# Side-chain edits in a minibinder for a Nocardia WXG100 protein

The starting design was a 91-residue minibinder whose two helices lay along the helices of its target, a WXG100 family type VII secretion protein from Nocardia cyriacigeorgica. All structures and binding outcomes described here were predicted, and none was measured.

Target sequence: MQYTHDQLVQLASDIRSSSQRIVQSGDDLKGYVAQLTSEWEGQAKIDYVDRQNRWNDAQADLANILETIAKVVEDGAIAMTEMDAMNARSWVS

Starting design: MPDEKDREIRDKRRKKEEIARKLRKIEKDTDDDVDKEVSKIKKLSHRDQRPPKNPGRDDDGDKFKVLVARAKSADKSWKESMFDFLDALKR

Structure prediction before any mutation:
């Protein structure tokens, strides 16, 4: 047996927790950048805002991919449960 | 006013250093989390060189491997964006 339903559920939960931490760090960074650049003017501020936008895009992409992986892992656990129900149904004839 | 400008420069430098430390911690923690989750996934799929699974196609397995590779690529891109930010803070 390579892995169990409970192992898949736990793995999906762990991945979602990691995704949530990444989202939180992105929100923290937005606050730090806003605080840092509040006194800045001109091109330096524009350059930081552009870097923050690129960072936000990368963070959103990473979080979305991790969430997608968690769903695939969860679907695998659901599929195992559905197979068990189908086998039980074929025994009840 | 030189004294006032010197204080502003010191305060900005101190804030930049504090933010840089927090960003480096966030980067390390995130990278560690992604590596740990990917490693768990790989080990569960392969089980330490155990004999192969029952015969048959595992389409979810192929999709899963692609998504894991995308996660590592996205983590790398995220890290590069963070390092670019940290470099800008030093200026």
């Amino acid at each position: 047996m390579q892995y169990t339903h409970d192992q898949l559920v736990q793995l999906a939960s762990d991945i979602r927790s990691s995704s949530q931490r990444i989202v939180q760090s992105g929100d923290d960074l937005k606050g730090y950048v806003a605080q840092l650049t509040s006194e800045w003017e001109g091109q330096a501020k524009i350059d930081y805002v552009d870097r923050q936008n690129r960072w936000n895009d990368a963070q959103a992409d990473l979080a979305n991919i991790l969430e997608t992986i968690a769903k695939v892992v969860e679907d695998g656990a659901i599929a195992m449960t559905e197979m068990d129900a189908m086998n039980a149904r074929s025994w009840v004839s | 006013m030189p004294d006032e400008k010197d204080r502003e420069i010191r305060d900005k430098r101190r804030k930049k250093e504090e933010i840089a430390r927090k960003l480096r911690k966030i980067e390390k923690d995130t990278d560690d989390d992604v590596d740990k989750e990917v490693s768990k996934i790989k080990k569960l799929s392969h089980r330490d060189q155990r004999p192969p699974k029952n015969p048959g196609r595992d389409d979810d397995g192929d999709k899963f491997k692609v998504l894991v590779a995308r996660a590592k690529s996205a983590d790398k891109s995220w890290k590069e964006s963070m390092f670019d930010f940290l470099d800008a803070l030093k200026r």

On the binder's first helix, Ile19, Leu23 and Ile41 provided nonpolar packing, while Asp33 and Lys40 formed salt bridges with target Arg21 and Asp14, respectively. On the second, Phe64 and Leu67 met target Val72, Trp78 and Met82 lay against target Trp55, and Phe85, Ala88 and Leu89 gathered around target Tyr48. Each mutant was compared with the template, the best design up to that point.

## 1. Leu44→Val/Met82→Lys

With Leu44→Val/Met82→Lys, the complex was predicted to be less stable. Leu44 had touched target Tyr3, and Met82 target Trp55. A shorter side chain or a charge beside the indole may have been costly, but the mutant could not be placed reliably.

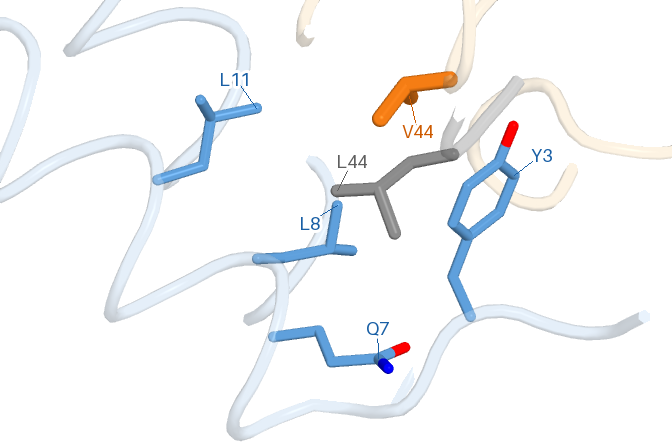
Leu44→Val, with the old side chain gray, the new one orange, and target Tyr3, Gln7, Leu8 and Leu11 blue. Throughout, dashed lines are the polar contacts of just the one model drawn; the text counts only contacts that most of the models share.

## 2. Phe85→Thr/Arg91→Ser

Edited by Phe85→Thr/Arg91→Ser, the binder was expected to bind less strongly. Phe85 had rested against target Val33, Tyr48 and Arg51, the last also close to the binder's like-charged Arg91. Introducing polar threonine perhaps outweighed any relief of repulsion, although no dependable structure emerged.

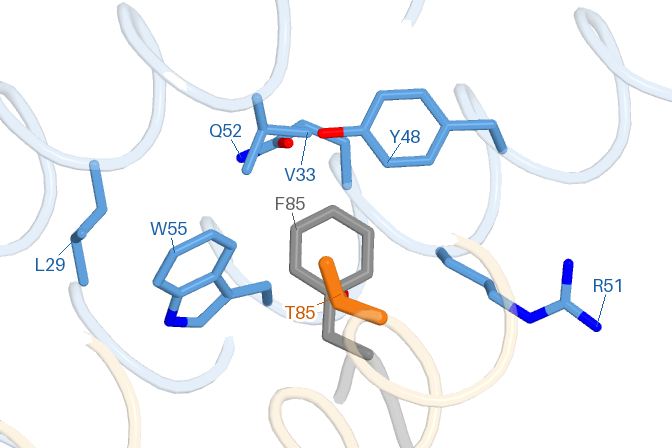
Phe85→Thr beside target Val33, Tyr48 and Arg51.

## 3. Phe64→Leu/Phe85→Thr

For Phe64→Leu/Phe85→Thr, computed binding was weaker than the template's. Phe64 had covered target Val72 and Val73, and the new arrangement was uncertain. The recurrence of Thr85 cast suspicion on it, but it was never tested alone.

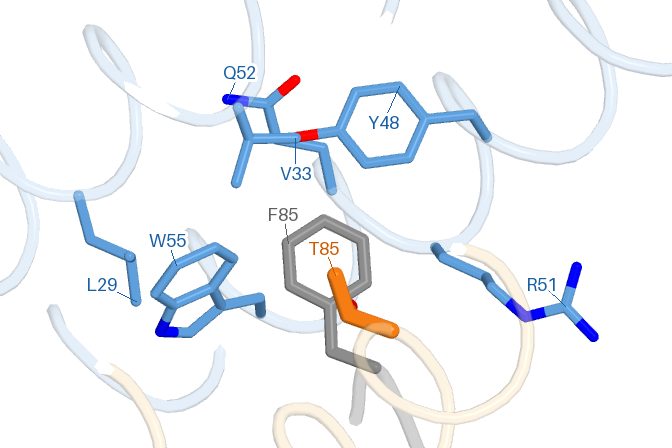
Phe85→Thr with target Leu29, Tyr48, Gln52 and Trp55.

## 4. Trp78→Tyr

Once the binder acquired Trp78→Tyr, the modelled complex was more stable, and this mutant became the template. Tyrosine kept contact with target Trp55 and Gln59 while giving up target Ala58 and Leu62. The smaller ring may have fitted more easily, though the contacts alone did not explain the gain.

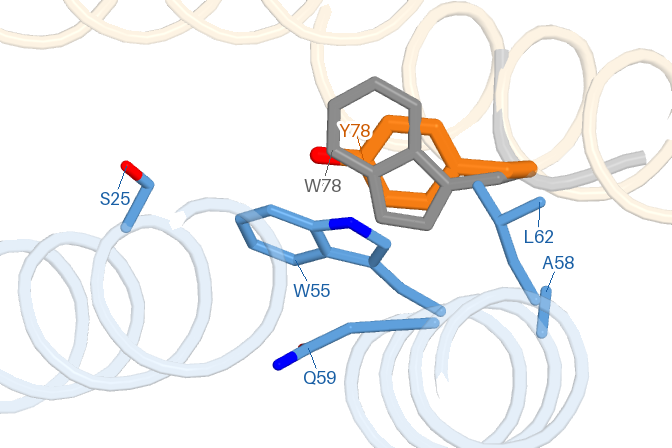
Trp78→Tyr near target Trp55, Ala58, Gln59 and Leu62.

## 5. Lys16→Pro/Lys40→Arg

After Lys16→Pro/Lys40→Arg, the binder was predicted to bind far less strongly. In the template, Lys16 grazed target Leu36, and Lys40 met target Leu11 and Asp14. Arginine preserves the charge, whereas proline disrupts helical hydrogen bonding, so damage to the first helix seemed the likelier cause. No trustworthy model was available to confirm it.

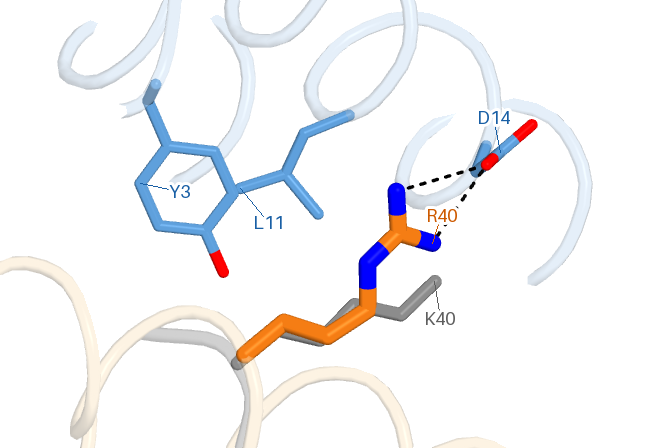
Lys40→Arg beside target Tyr3, Leu11 and Asp14.

## 6. Leu44→Met

The Leu44→Met mutant had predicted binding on par with the template's and was not kept. At the end of the first helix, leucine had touched target Leu8, and flexible methionine also reached target Tyr3 and Leu11. The wider contact brought no evident benefit.

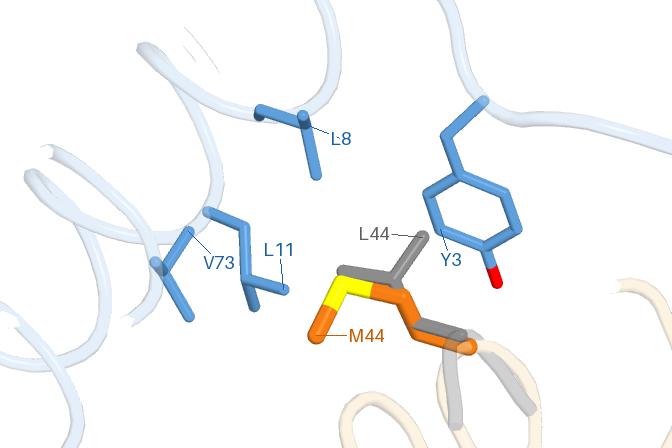
Leu44→Met among target Tyr3, Leu8, Leu11 and Val73.

## 7. Lys12→Arg/Ala88→Phe

With Lys12→Arg/Ala88→Phe, the computed complex was more stable, and both edits were carried forward. Lys12 had only brushed target Glu39, whereas Arg12 lay against target Trp40, plausibly in a cation–π interaction. Phe88 added target Asp47 to alanine's contacts with target Tyr48 and Arg51. Elsewhere, binder Lys15 engaged target Leu36, and binder Glu18 hydrogen-bonded to target Tyr32. Either edit could have driven the gain.

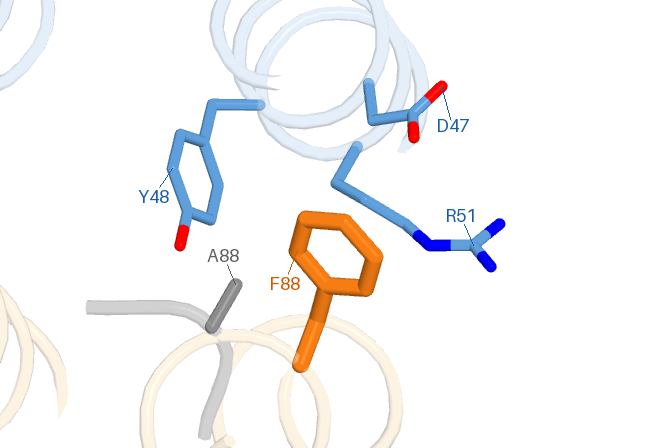
Ala88→Phe beside target Asp47, Tyr48 and Arg51.

## 8. Arg12→Val/Glu37→Phe

Edited by Arg12→Val/Glu37→Phe, the binder was expected to bind less strongly. Valine scarcely reached target Trp40. Phenylalanine retained glutamate's packing against target Asp14, Ile15 and Ser18 but could not hydrogen-bond to the serine. Both losses may have mattered, as may the contacts shed by binder Lys16, Ile41 and Leu44.

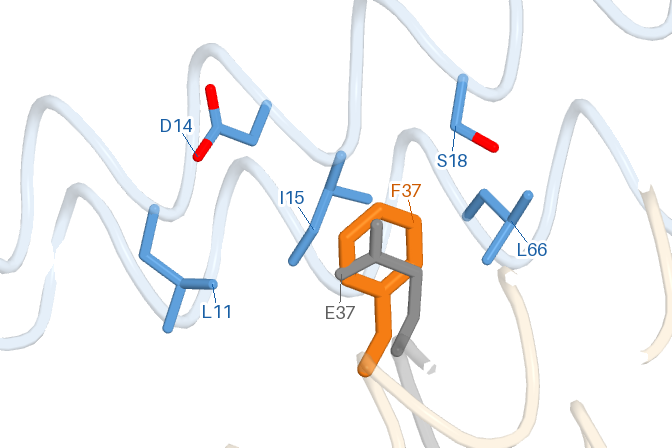
Glu37→Phe near target Asp14, Ile15 and Ser18.

## 9. Lys22→Leu/Glu37→Asp

For Lys22→Leu/Glu37→Asp, predicted binding was stronger, making this the new template. Leu22 met target Leu29 and Tyr32 as lysine had, but brought no charge to that largely nonpolar patch. Asp37 kept the hydrogen bond to target Ser18 and withdrew from target Asp14, possibly easing repulsion. The two contributions were not separated.

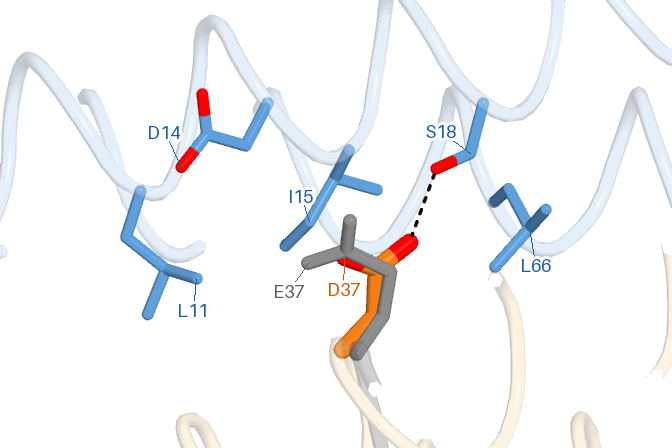
Glu37→Asp near target Asp14, Ile15 and Ser18.

## 10. Asp48→Phe/Lys63→Gln

With Asp48→Phe/Lys63→Gln, the modelled complex was about as stable as before, and the template stood. In the binder's loop, Asp48 had skimmed target Met1 and Tyr3, whereas Phe48 settled against target Leu8 and Met80. Gln63 lost lysine's marginal contact with target Val72. The edits were either near neutral or offset each other.

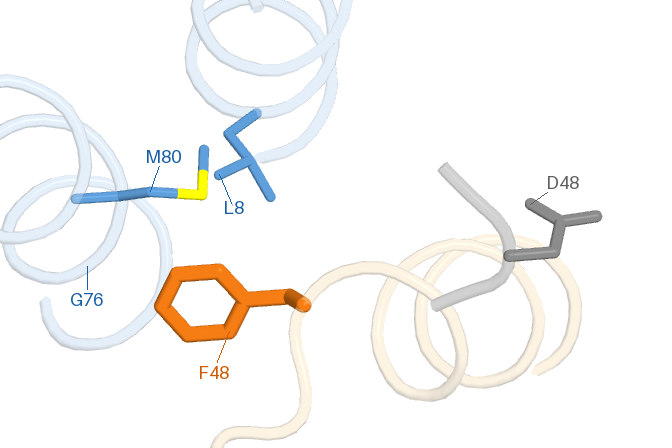
Asp48→Phe near target Leu8, Gly76 and Met80, with the old binder superimposed on the new pose.

## 11. Glu18→Lys/Ser81→Arg

After Glu18→Lys/Ser81→Arg, the binder was predicted to bind less strongly. Lys18 lost the hydrogen bond to target Tyr32. Arg81 lay against target Arg54 and Trp55 but lacked serine's bond to the tryptophan's backbone. The salt bridge from binder Asp84 to target Arg51 also disappeared, so lost polar interactions offered a plausible explanation.

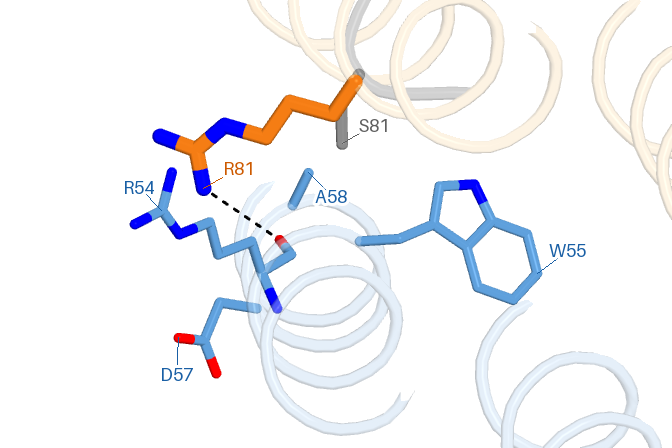
Ser81→Arg beside target Arg54, Trp55, Asp57 and Ala58.

## 12. Tyr78→Phe/Phe85→Val

The Tyr78→Phe/Phe85→Val mutant showed stronger computed binding than the template and replaced it. Phe78 preserved contact with target Trp55, Ala58 and Gln59. Val85 held target Tyr48 and Arg51 but released target Gln52 and Trp55, while binder Phe88 gained target Ala44. Removing the hydroxyl may have eased burial, or valine may have let Phe88 settle. Since valine resembles threonine in size, any earlier penalty from Thr85 may have reflected polarity or the absence of Phe88.

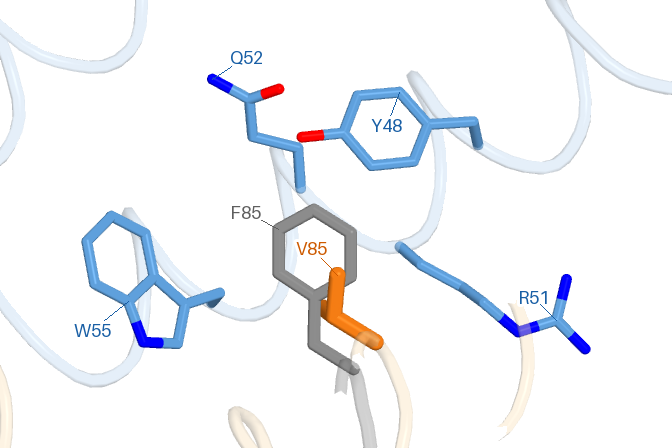
Phe85→Val among target Tyr48, Arg51, Gln52 and Trp55.

## 13. Arg57→Ile

Once the binder acquired Arg57→Ile, the complex was predicted to be less stable. Neither side chain at this loop position touched the target consistently, and binder Leu44 even gained target Leu11. The contacts did not explain the decline.

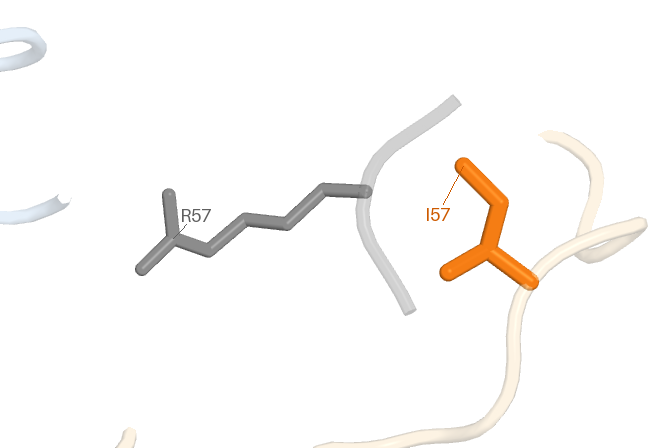
Arg57→Ile, with the old binder superimposed on the new pose and no target residue near enough to draw.

## 14. Glu18→Lys

Edited by Glu18→Lys alone, the binder was expected to bind less strongly. Lysine still leaned on target Tyr32 but no longer hydrogen-bonded to it. This suggested that the tyrosine hydroxyl favored an acceptor, and that the same edit had contributed to the decline of mutant 11.

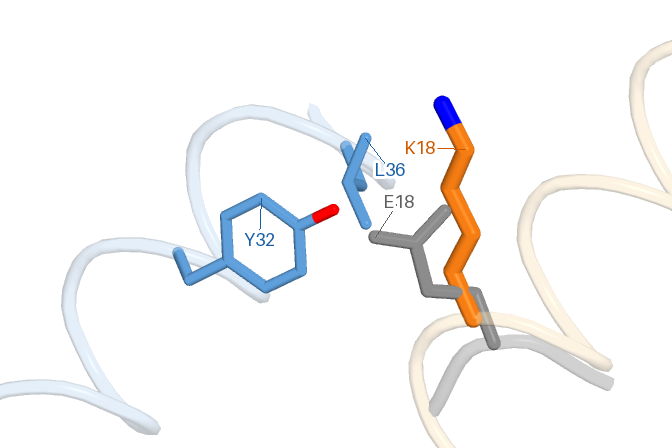
Glu18→Lys beside target Tyr32 and Leu36.

## 15. Arg47→Glu/Leu89→Ala

For Arg47→Glu/Leu89→Ala, predicted binding was far weaker than the template's. Loop position 47 only grazed the target's N-terminus before and after, whereas shortening Leu89 removed its contact with target Tyr48. That loss was the more visible cause, although the charge reversal could not be excluded.

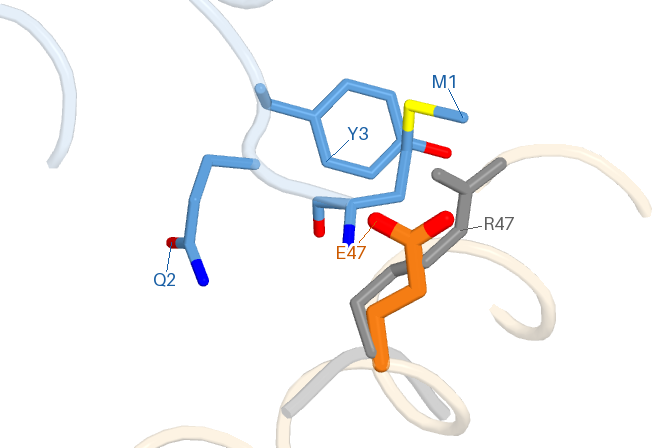
Arg47→Glu near target Met1, Gln2 and Tyr3.

## 16. Phe78→Tyr/Ser81→Arg

With Phe78→Tyr/Ser81→Arg, the computed complex was far less stable. Tyr78 kept phenylalanine's contacts and added target Ile22 and Leu62. Where serine had simply touched target Trp55, Arg81 also brought positive charge close to target Arg54. Because earlier templates had accommodated Tyr78, repulsion seemed the likelier explanation, though Arg81 was never tested alone.

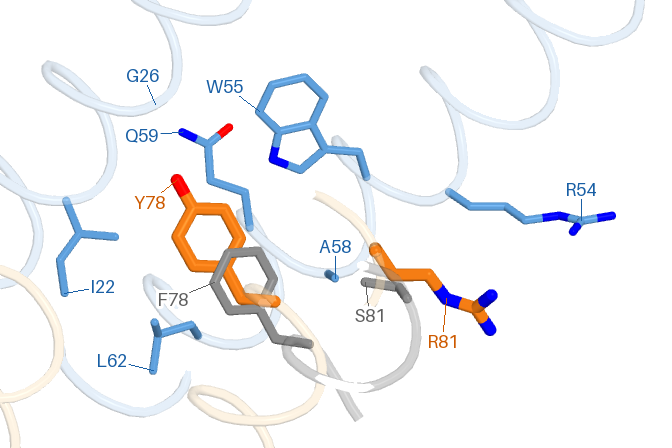
Phe78→Tyr/Ser81→Arg among target Ile22, Arg54, Trp55 and Leu62.

## The final design and the target's preferences

Mutant 12 was the best design overall, with a confidently modelled interface and far stronger predicted binding than the starting design. It differed from the start by Lys12→Arg/Lys22→Leu/Glu37→Asp/Trp78→Phe/Phe85→Val/Ala88→Phe.

Final design: MPDEKDREIRDRRRKKEEIARLLRKIEKDTDDDVDKDVSKIKKLSHRDQRPPKNPGRDDDGDKFKVLVARAKSADKSFKESMFDVLDFLKR

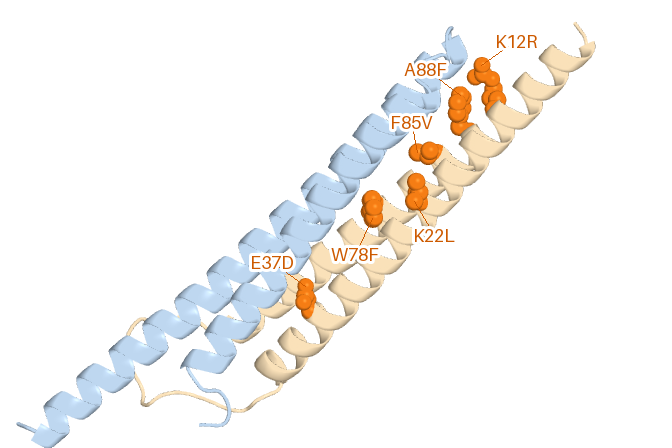
The final complex, with the target pale blue, the binder pale orange and side chains that differ from the start as orange spheres.

The predictions favored a long nonpolar face, with binder Ile19, Leu22, Leu23, Ile26 and Ile41 on the first helix and Phe64 and Leu67 on the second. They also favored an aromatic ring smaller than tryptophan at position 78, against target Trp55, and hydrophobic residues at 85, 88 and 89 around target Tyr48. The preferred polar residues were Arg12 against target Trp40, and the acceptors Glu18 and Asp37 for target Tyr32 and Ser18. The salt bridges of binder Asp33 and Lys40 remained in place.

Lysine at binder position 18 and isoleucine at 57 were each disfavored on their own. Paired edits argued more tentatively against proline at 16, phenylalanine at 37, positive charge at 81 or 82, threonine at 85 and truncation at 12 or 89. Added contact did not by itself ensure stronger predicted binding, which appeared to depend more on matching each side chain's size, polarity and charge to its site.